The target is triosephosphate isomerase from Buchnera aphidicola.

Target sequence: MIKPIIIGNWKLNGTQQSIKNFLKLLKNFLIDYHKKCTVVISLPVLYSYLMQKLLFSKNKNFFLGAQNVDNHCSGSFTGDISPFMLKDIGIKYVIIGHSERRFNYKETDRMIANKFYLLKQENLIPVLCIGETKQEKVENNTINICKKQIDLIFDVCGIKAFNNSIIAYEPVWAIGSKISATPQEAQFIAGFIRQYIHSQTKNRIKNFFIQYGGSVTQYNAKNIIQQKDIDGFLLGRAALQIEEFIAIIKTINM

Starting nanobody, numbered sequentially along the chain: QVQLQESGGGLVQAGGSLRLSCAASGSISSLSMMGWYRQAPGKEREFVATIFNNGYALYADSVKGRFTISRDNAKNTVYLQMNSLKPEDTAVYYCAVRPSDKKSRSGVYDYWGQGTQVTVSS

The two are predicted to dock like this:
Amino acid sequence: MIKPIIIGNWKLNGTQQSIKNFLKLLKNFLIDYHKKCTVVISLPVLYSYLMQKLLFSKNKNFFLGAQNVDNHCSGSFTGDISPFMLKDIGIKYVIIGHSERRFNYKETDRMIANKFYLLKQENLIPVLCIGETKQEKVENNTINICKKQIDLIFDVCGIKAFNNSIIAYEPVWAIGSKISATPQEAQFIAGFIRQYIHSQTKNRIKNFFIQYGGSVTQYNAKNIIQQKDIDGFLLGRAALQIEEFIAIIKTINM
Amino acid sequence: QVQLQESGGGLVQAGGSLRLSCAASGSISSLSMMGWYRQAPGKEREFVATIFNNGYALYADSVKGRFTISRDNAKNTVYLQMNSLKPEDTAVYYCAVRPSDKKSRSGVYDYWGQGTQVTVSS
Repeated sequence: MIKPIIIGNWKLNGTQQSIKNFLKLLKNFLIDYHKKCTVVISLPVLYSYLMQKLLFSKNKNFFLGAQNVDNHCSGSFTGDISPFMLKDIGIKYVIIGHSERRFNYKETDRMIANKFYLLKQENLIPVLCIGETKQEKVENNTINICKKQIDLIFDVCGIKAFNNSIIAYEPVWAIGSKISATPQEAQFIAGFIRQYIHSQTKNRIKNFFIQYGGSVTQYNAKNIIQQKDIDGFLLGRAALQIEEFIAIIKTINM
Repeated sequence: QVQLQESGGGLVQAGGSLRLSCAASGSISSLSMMGWYRQAPGKEREFVATIFNNGYALYADSVKGRFTISRDNAKNTVYLQMNSLKPEDTAVYYCAVRPSDKKSRSGVYDYWGQGTQVTVSS
């Protein structure tokens, strides 16, 4: 059985104190869950070094992640954060290509593929967000949108790109709404992603995981995680409330 | 627990057609994917086509427009209609299936057939 990977994306939320309180409670809870799941909390980067230093953990299943990385290794890029800097402070998982960045910051597929490449060069784990808009779903174009986003990773990074990586399928219409994909819809897209990547490579992919994101709650999580090709969740709102986050972890491990 | 029976291979002239079929039997509730792979002598096994339980089909670039995959969900059978065959299509063709139920993954497909020979003469 593949151990679920749960990533909490805090987005632009939290203070020093609220993050510390959340992580302490979560760390205590995870003592009993160290063999049952892997948990990543992607904080605002400003707090990640301090929290890593303060919350030294003997758990092998609890990590901090980043919500973004910038598109350069070094140099005259005032304000940017490089993949090496993230690695240097102990970050292992890095979210890239989130729909909010695609929309609000006009991140292109090419820019995201370059971020993917740079993360791989530092042996970090990219968490690549893909998904269709509502219009694209209505036009029956979901598969083509996912394929296009995956194809550019192959073009920039090569056929072994997805080794040691995560794709988070997060349909834009499900983010911040009361509506998620059905388990069957999520499974179809995850199954397509896995088969497509396998079909484009000459070798088996190693350590490649597929997550679902978008309106996941304690009430739908079990039915979604039970799908053959869903390996975990990228959680937004549910990741900000310790009780909801714990409830999701409990229900998927029942 | 799932058994695959392939049929329809054989010798055919270039430009000809063949239809492969593969019936899955045993303890399964449903199949999320069914597909075809092929292996030419001295080469690695390569993807040919996949069909999902909702009818969506995915093809290798080398066979698009010439091959058509279809399935009969009631019979748990997958078909491969191969038209405009070329000598390069000569290979052993393998059926593969994937049940919908959650289990440990060892690859994309959980069950494989024994293969059927397709030989395309020039």

All the structures and binding effects here are computed predictions, and none has been measured.

## Design 1: F52H

The F52H variant is predicted to associate with the target far less readily than the starting nanobody, our current lead. In CDR2, Phe52 lies against a target helix at Phe188, Gly191 and Phe192. The variant cannot be placed reliably, and histidine is probably too polar for this greasy patch.

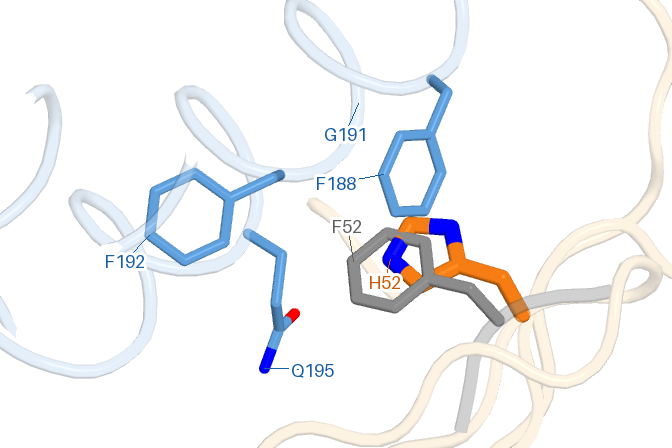
F52H beside target Phe188, Gly191 and Phe192, with the old side chain gray, the new one orange and target residues blue. Here and below, any dashes link polar atoms that lie close in one sampled model; the text follows the consensus of the predictions, so the two can differ.

## Design 2: K102I

With K102I, the binder is expected to engage less tightly than the current lead. Lys102 in CDR3 hydrogen-bonds to the target backbone at Ile225, Gln227 and Ile230, which an isoleucine side chain cannot do. New bonds from the backbones of binder Ile102 and Pro99 to target Lys228 apparently don't compensate.

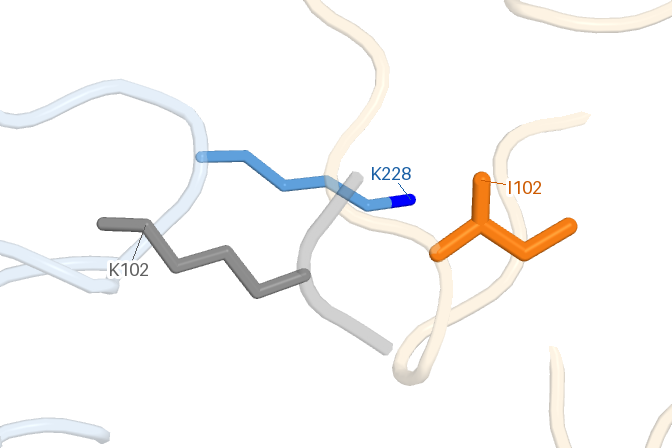
K102I near target Lys228, with the old binder overlaid on the new pose.

## Design 3: R105Y

The predicted change in binding for R105Y is a large decrease. Despite sitting near the target's positive Arg194, CDR3's Arg105 forms a salt bridge with target Asp231 and hydrogen-bonds to the backbone of Lys228. Tyrosine yields no dependable complex, plausibly because it lacks the charge for that bridge.

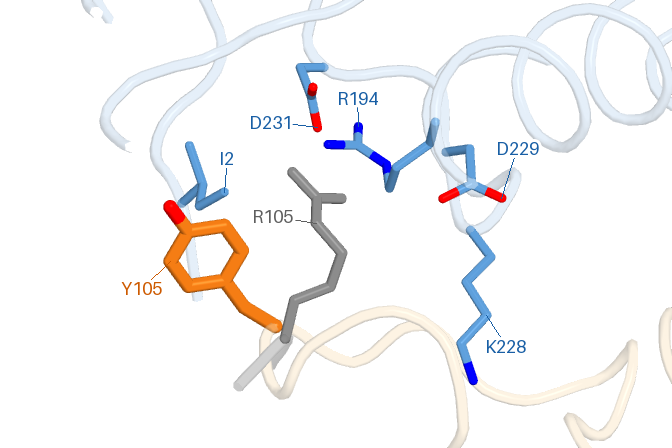
R105Y among target Arg194, Lys228, Asp229 and Asp231.

## Design 4: K103Q

Introducing K103Q leaves computed affinity about the same, so the current lead stays. Lys103 in CDR3 only grazes target Lys228, and glutamine makes no lasting contact, so there seems little to lose here. Binder Tyr109 also comes away from target Gln195 without evident cost.

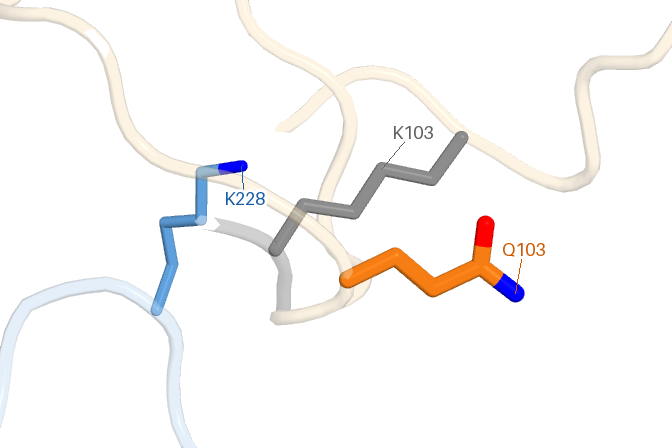
K103Q alongside target Lys228.

## Design 5: P99E, Y109S, D110M

The model says P99E, Y109S and D110M together greatly weaken the interface. In the current lead's CDR3, Tyr109 rests against target Gln195, while Asp110 forms a salt bridge with target Lys228, which Pro99 just brushes. Losing the ring or the bridge could hurt, but no trustworthy structure emerges and the mutations can't be judged separately.

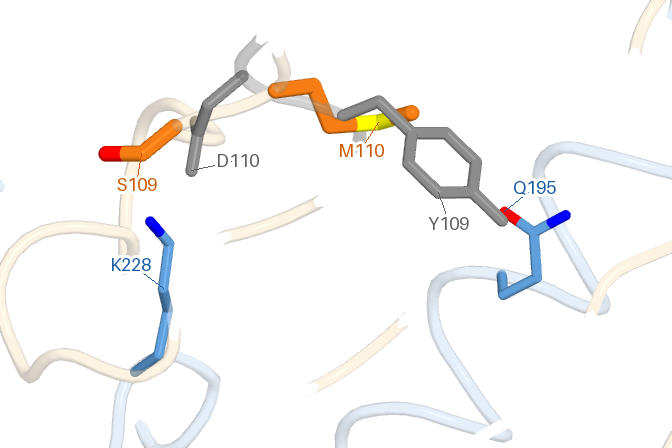
D110M and Y109S near target Gln195 and Lys228, with the variant overlaid on the earlier pose.

## Design 6: T50Y, K102Q, S104I

The variant with T50Y, K102Q and S104I is modelled as associating far less readily than the current lead. Thr50 in CDR2 hydrogen-bonds to target Gln195, binder Lys102 holds the target backbone around Gln227, and CDR3's Ser104 skims target Met1. The new placement is uncertain, so crowding by tyrosine and loss of lysine's charge are only possible explanations.

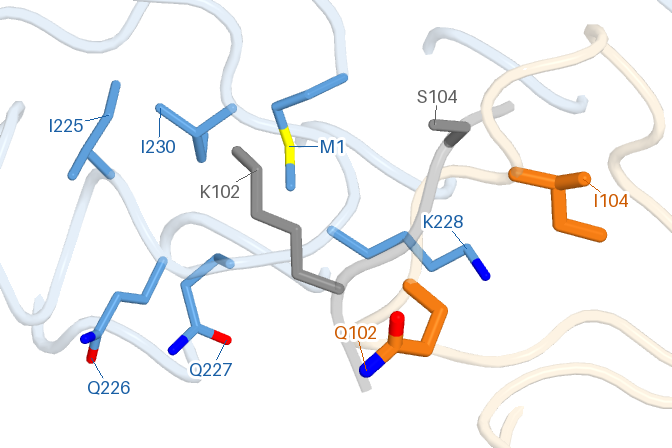
K102Q and S104I overlaid on the earlier pose, with target Met1, Ile225 to Lys228, and Ile230.

## Design 7: Y56Q

The binder bearing Y56Q is predicted to engage far less tightly than the current lead. Tyr56 in CDR2 nestles against target Ile143, Phe188 and Phe192. Glutamine gives no convincing bound arrangement, suggesting that a flexible amide is a poor substitute for a broad ring on this hydrophobic surface.

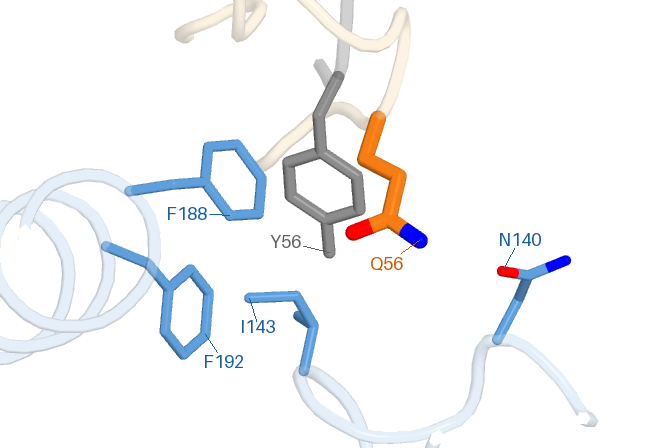
Y56Q with target Ile143, Phe188 and Phe192.

## Design 8: F52T, K102N, S104W

For F52T, K102N and S104W together, computed binding drops steeply. The binder gives up the ring covering target Phe188, Gly191 and Phe192, loses the lysine reaching the backbone around target Gln227, and adds bulk near target Met1. The complex can't be modelled reliably. Designs 1 and 2 make the first two mutations suspects, though neither is isolated here.

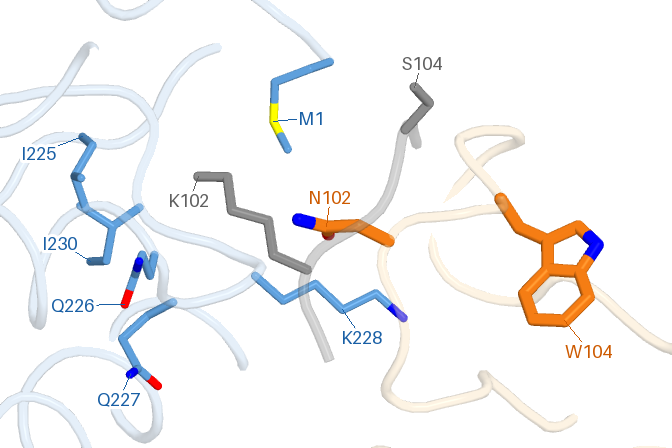
K102N and S104W with target Met1, Ile225 to Lys228, and Ile230.

## Design 9: N54E, V108S, D110Q

Introducing N54E, V108S and D110Q sharply lowers predicted affinity. In the current lead, CDR2's Asn54 touches target Phe188, CDR3's Val108 leans on target Gln195 and His198, and Asp110 pairs with target Lys228. There is no credible structure to inspect, but a charge beside a hydrophobic ring, reduced packing and a lost salt bridge could each contribute.

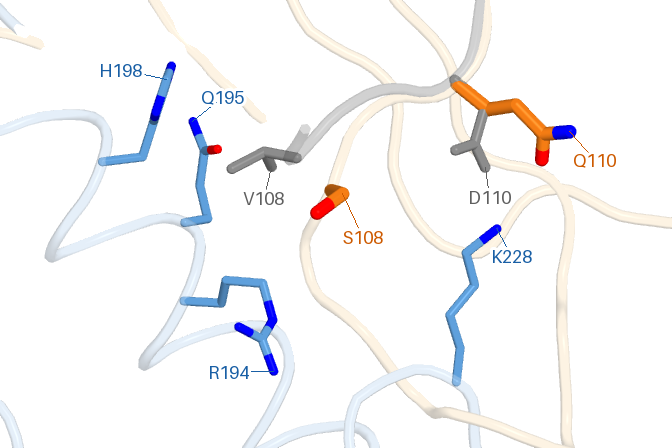
V108S and D110Q overlaid on the earlier pose, near target Gln195, His198 and Lys228.

## Design 10: M33Q

According to the model, M33Q strengthens the interface, and this design becomes the current lead. Met33 in CDR1 simply rests against target Gln195, whereas glutamine hydrogen-bonds to it. The binder's other contacts with that residue shift too: Tyr109 gains a hydrogen bond, framework Phe47 gains packing, and Thr50 loses its hydrogen bond. An amide can both donate and accept, which likely suits this polar network.

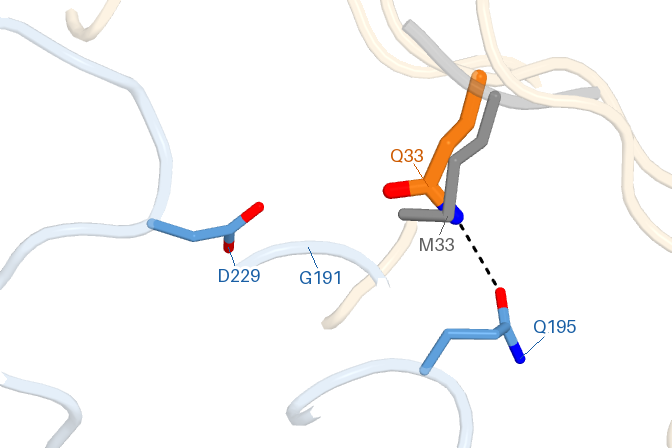
M33Q with target Gly191, Gln195 and Asp229.

## Design 11: Y56I

The Y56I variant is expected to associate far less readily than the current lead, which now carries M33Q. Where tyrosine spans target Ile143, Phe188 and Phe192, isoleucine reaches only Phe188. CDR3 also rearranges: Lys103 takes over Lys102's bonds to target Ile225 and Gln227, and Asp101 loses its backbone bond to target Lys228. Hydrophobicity alone seems insufficient at position 56.

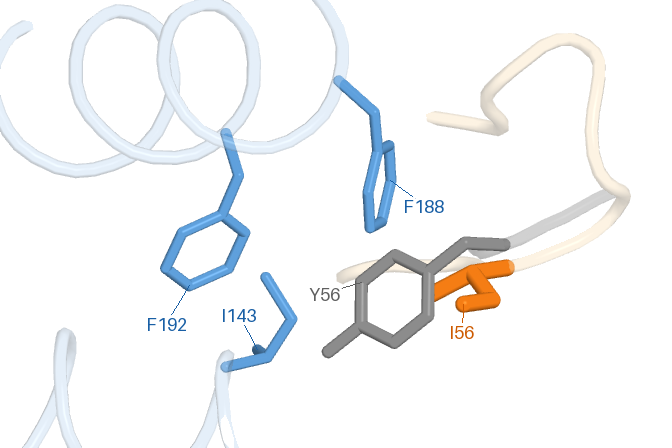
Y56I with target Ile143, Phe188 and Phe192.

## Design 12: L58F

With L58F, the binder is predicted to engage more tightly, so the mutation joins M33Q in the current lead. Just before this change, CDR2's Leu58 contacts only target Phe192, while phenylalanine reaches Tyr196 as well. The larger, flat side chain probably covers this aromatic helix face more fully.

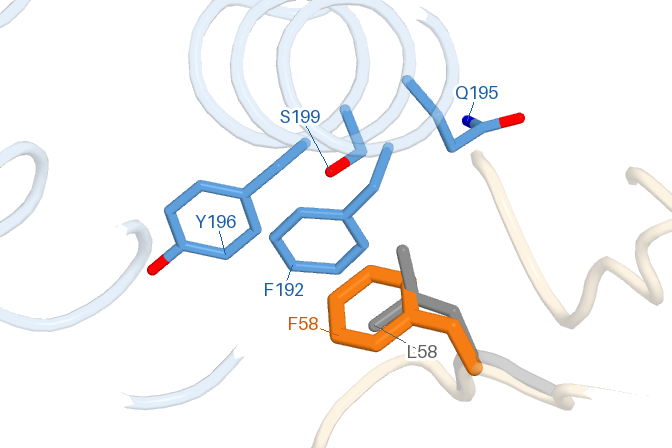
L58F beside target Phe192, Gln195, Tyr196 and Ser199.

## Design 13: Y56R

The computed effect of Y56R is a large decrease in binding. Tyrosine's contacts with target Ile143 and Phe188 disappear, and the binder adopts a different pose, with arginine forming salt bridges to target Glu132 and Glu185 and a hydrogen bond to Thr142. It also sits near the target's positive Lys137. Those new bonds apparently can't replace the original aromatic fit.

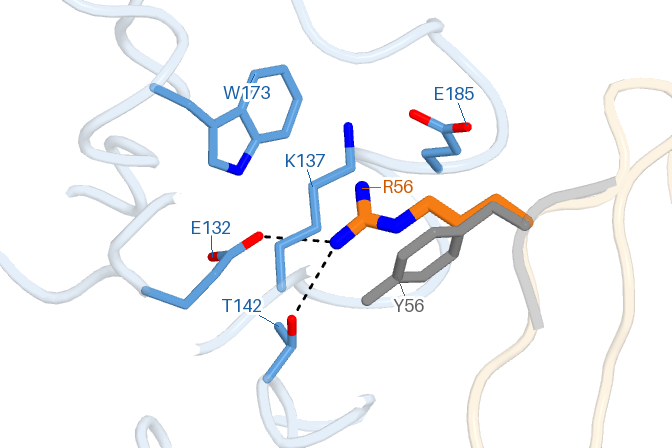
Y56R among target Glu132, Lys137, Thr142 and Glu185, with the old binder overlaid on the new pose.

## Design 14: R98E

Introducing R98E greatly reduces predicted affinity. Arg98 in CDR3 forms a salt bridge with target Asp229, although target Arg194 is close by. Glutamate pairs with target Lys228 instead, while binder Asp110 loses its own bridge to that lysine and binder Tyr109 loses hold of target Gln195. Binder Phe58 picks up contact with Gln195, but the charge reversal seems to disrupt more than it adds.

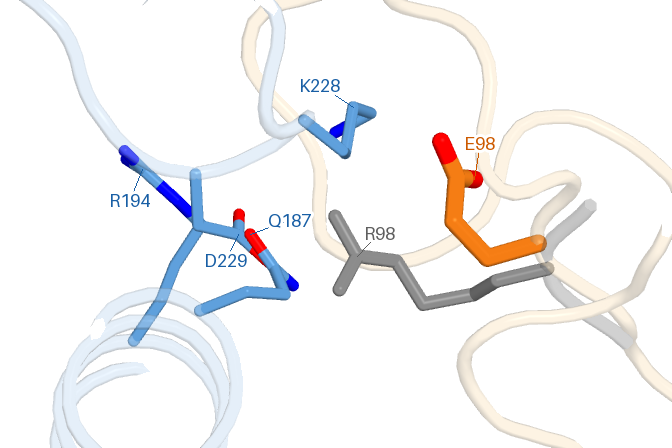
R98E with target Arg194, Lys228 and Asp229.

## Design 15: S32D, P99D, S100A

The model finds that S32D, P99D and S100A together strengthen the interface, and all three enter the current lead. In CDR1, Asp32 lightly touches target Gln187, where serine had no stable contact. In CDR3, Asp99 turns proline's glancing contact with target Lys228 into a backbone hydrogen bond, while Ala100 loses serine's faint contact with it. The new bond or the added negative charge near that lysine may help, but no single mutation can take the credit.

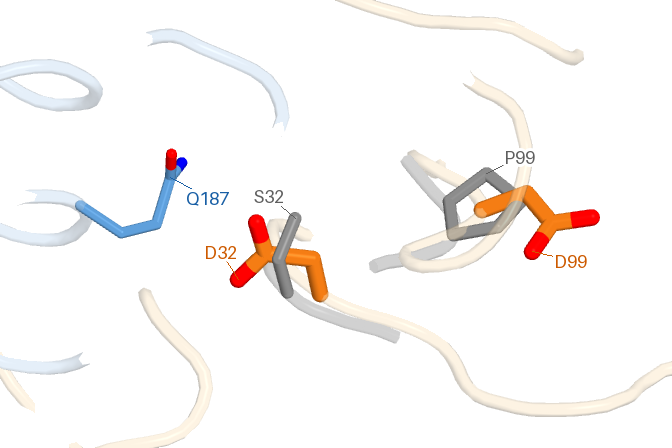
P99D and S32D, shown with target Gln187.

## Design 16: D99Q

The D99Q variant is predicted to associate about as readily as the current lead, which keeps Asp99. Both residues bond to target Lys228 through their backbone, suggesting that a negative side chain at this CDR3 position isn't essential.

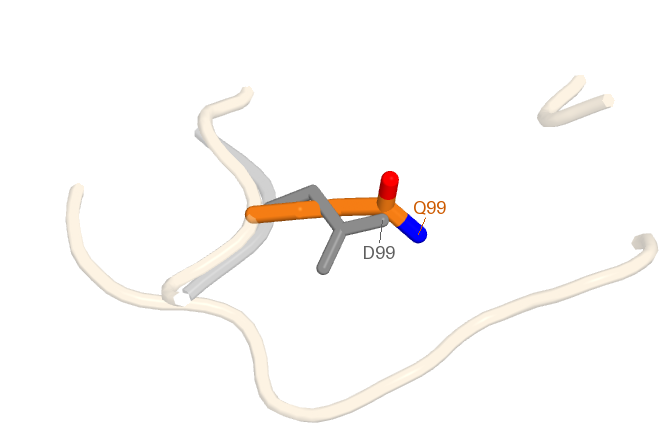
D99Q, with no target residue near enough to be drawn.

## What the predictions favor

The best design overall is design 15, which carries S32D, M33Q, L58F, P99D and S100A. Its interface is modelled with confidence, and it is predicted to bind far better than the starting nanobody.

Final sequence: QVQLQESGGGLVQAGGSLRLSCAASGSISSLDQMGWYRQAPGKEREFVATIFNNGYAFYADSVKGRFTISRDNAKNTVYLQMNSLKPEDTAVYYCAVRDADKKSRSGVYDYWGQGTQVTVSS

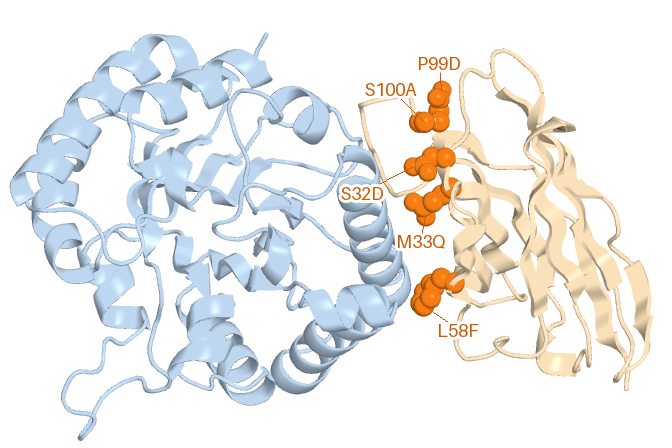
The whole final complex, with the target pale blue, the binder pale orange and side chains that differ from the start as orange spheres.

Against the target's hydrophobic patch of Ile143, Phe188, Phe192 and Tyr196, the predictions favor aromatic rings: binder Phe52, Tyr56 and Phe58. Around target Gln195 they favor hydrogen-bonding partners, with binder Gln33 joining Tyr109 and framework Tyr37.

The target's charged loop appears to need both signs of charge, with binder Arg98 facing target Asp229, Arg105 facing Asp231, and Asp110 facing Lys228, though Asp110 is only ever changed in combination. Lysine is also preferred to isoleucine at binder position 102, even though it keeps only a backbone bond in the final model. Binder positions 99 and 103 look more forgiving, as each accepts glutamine.

For predicted binding, avoid trading the rings at binder positions 52 and 56 for smaller or more polar side chains, and avoid removing or reversing the arginine charges that meet the target's aspartates, even when the replacement offers a salt bridge of its own.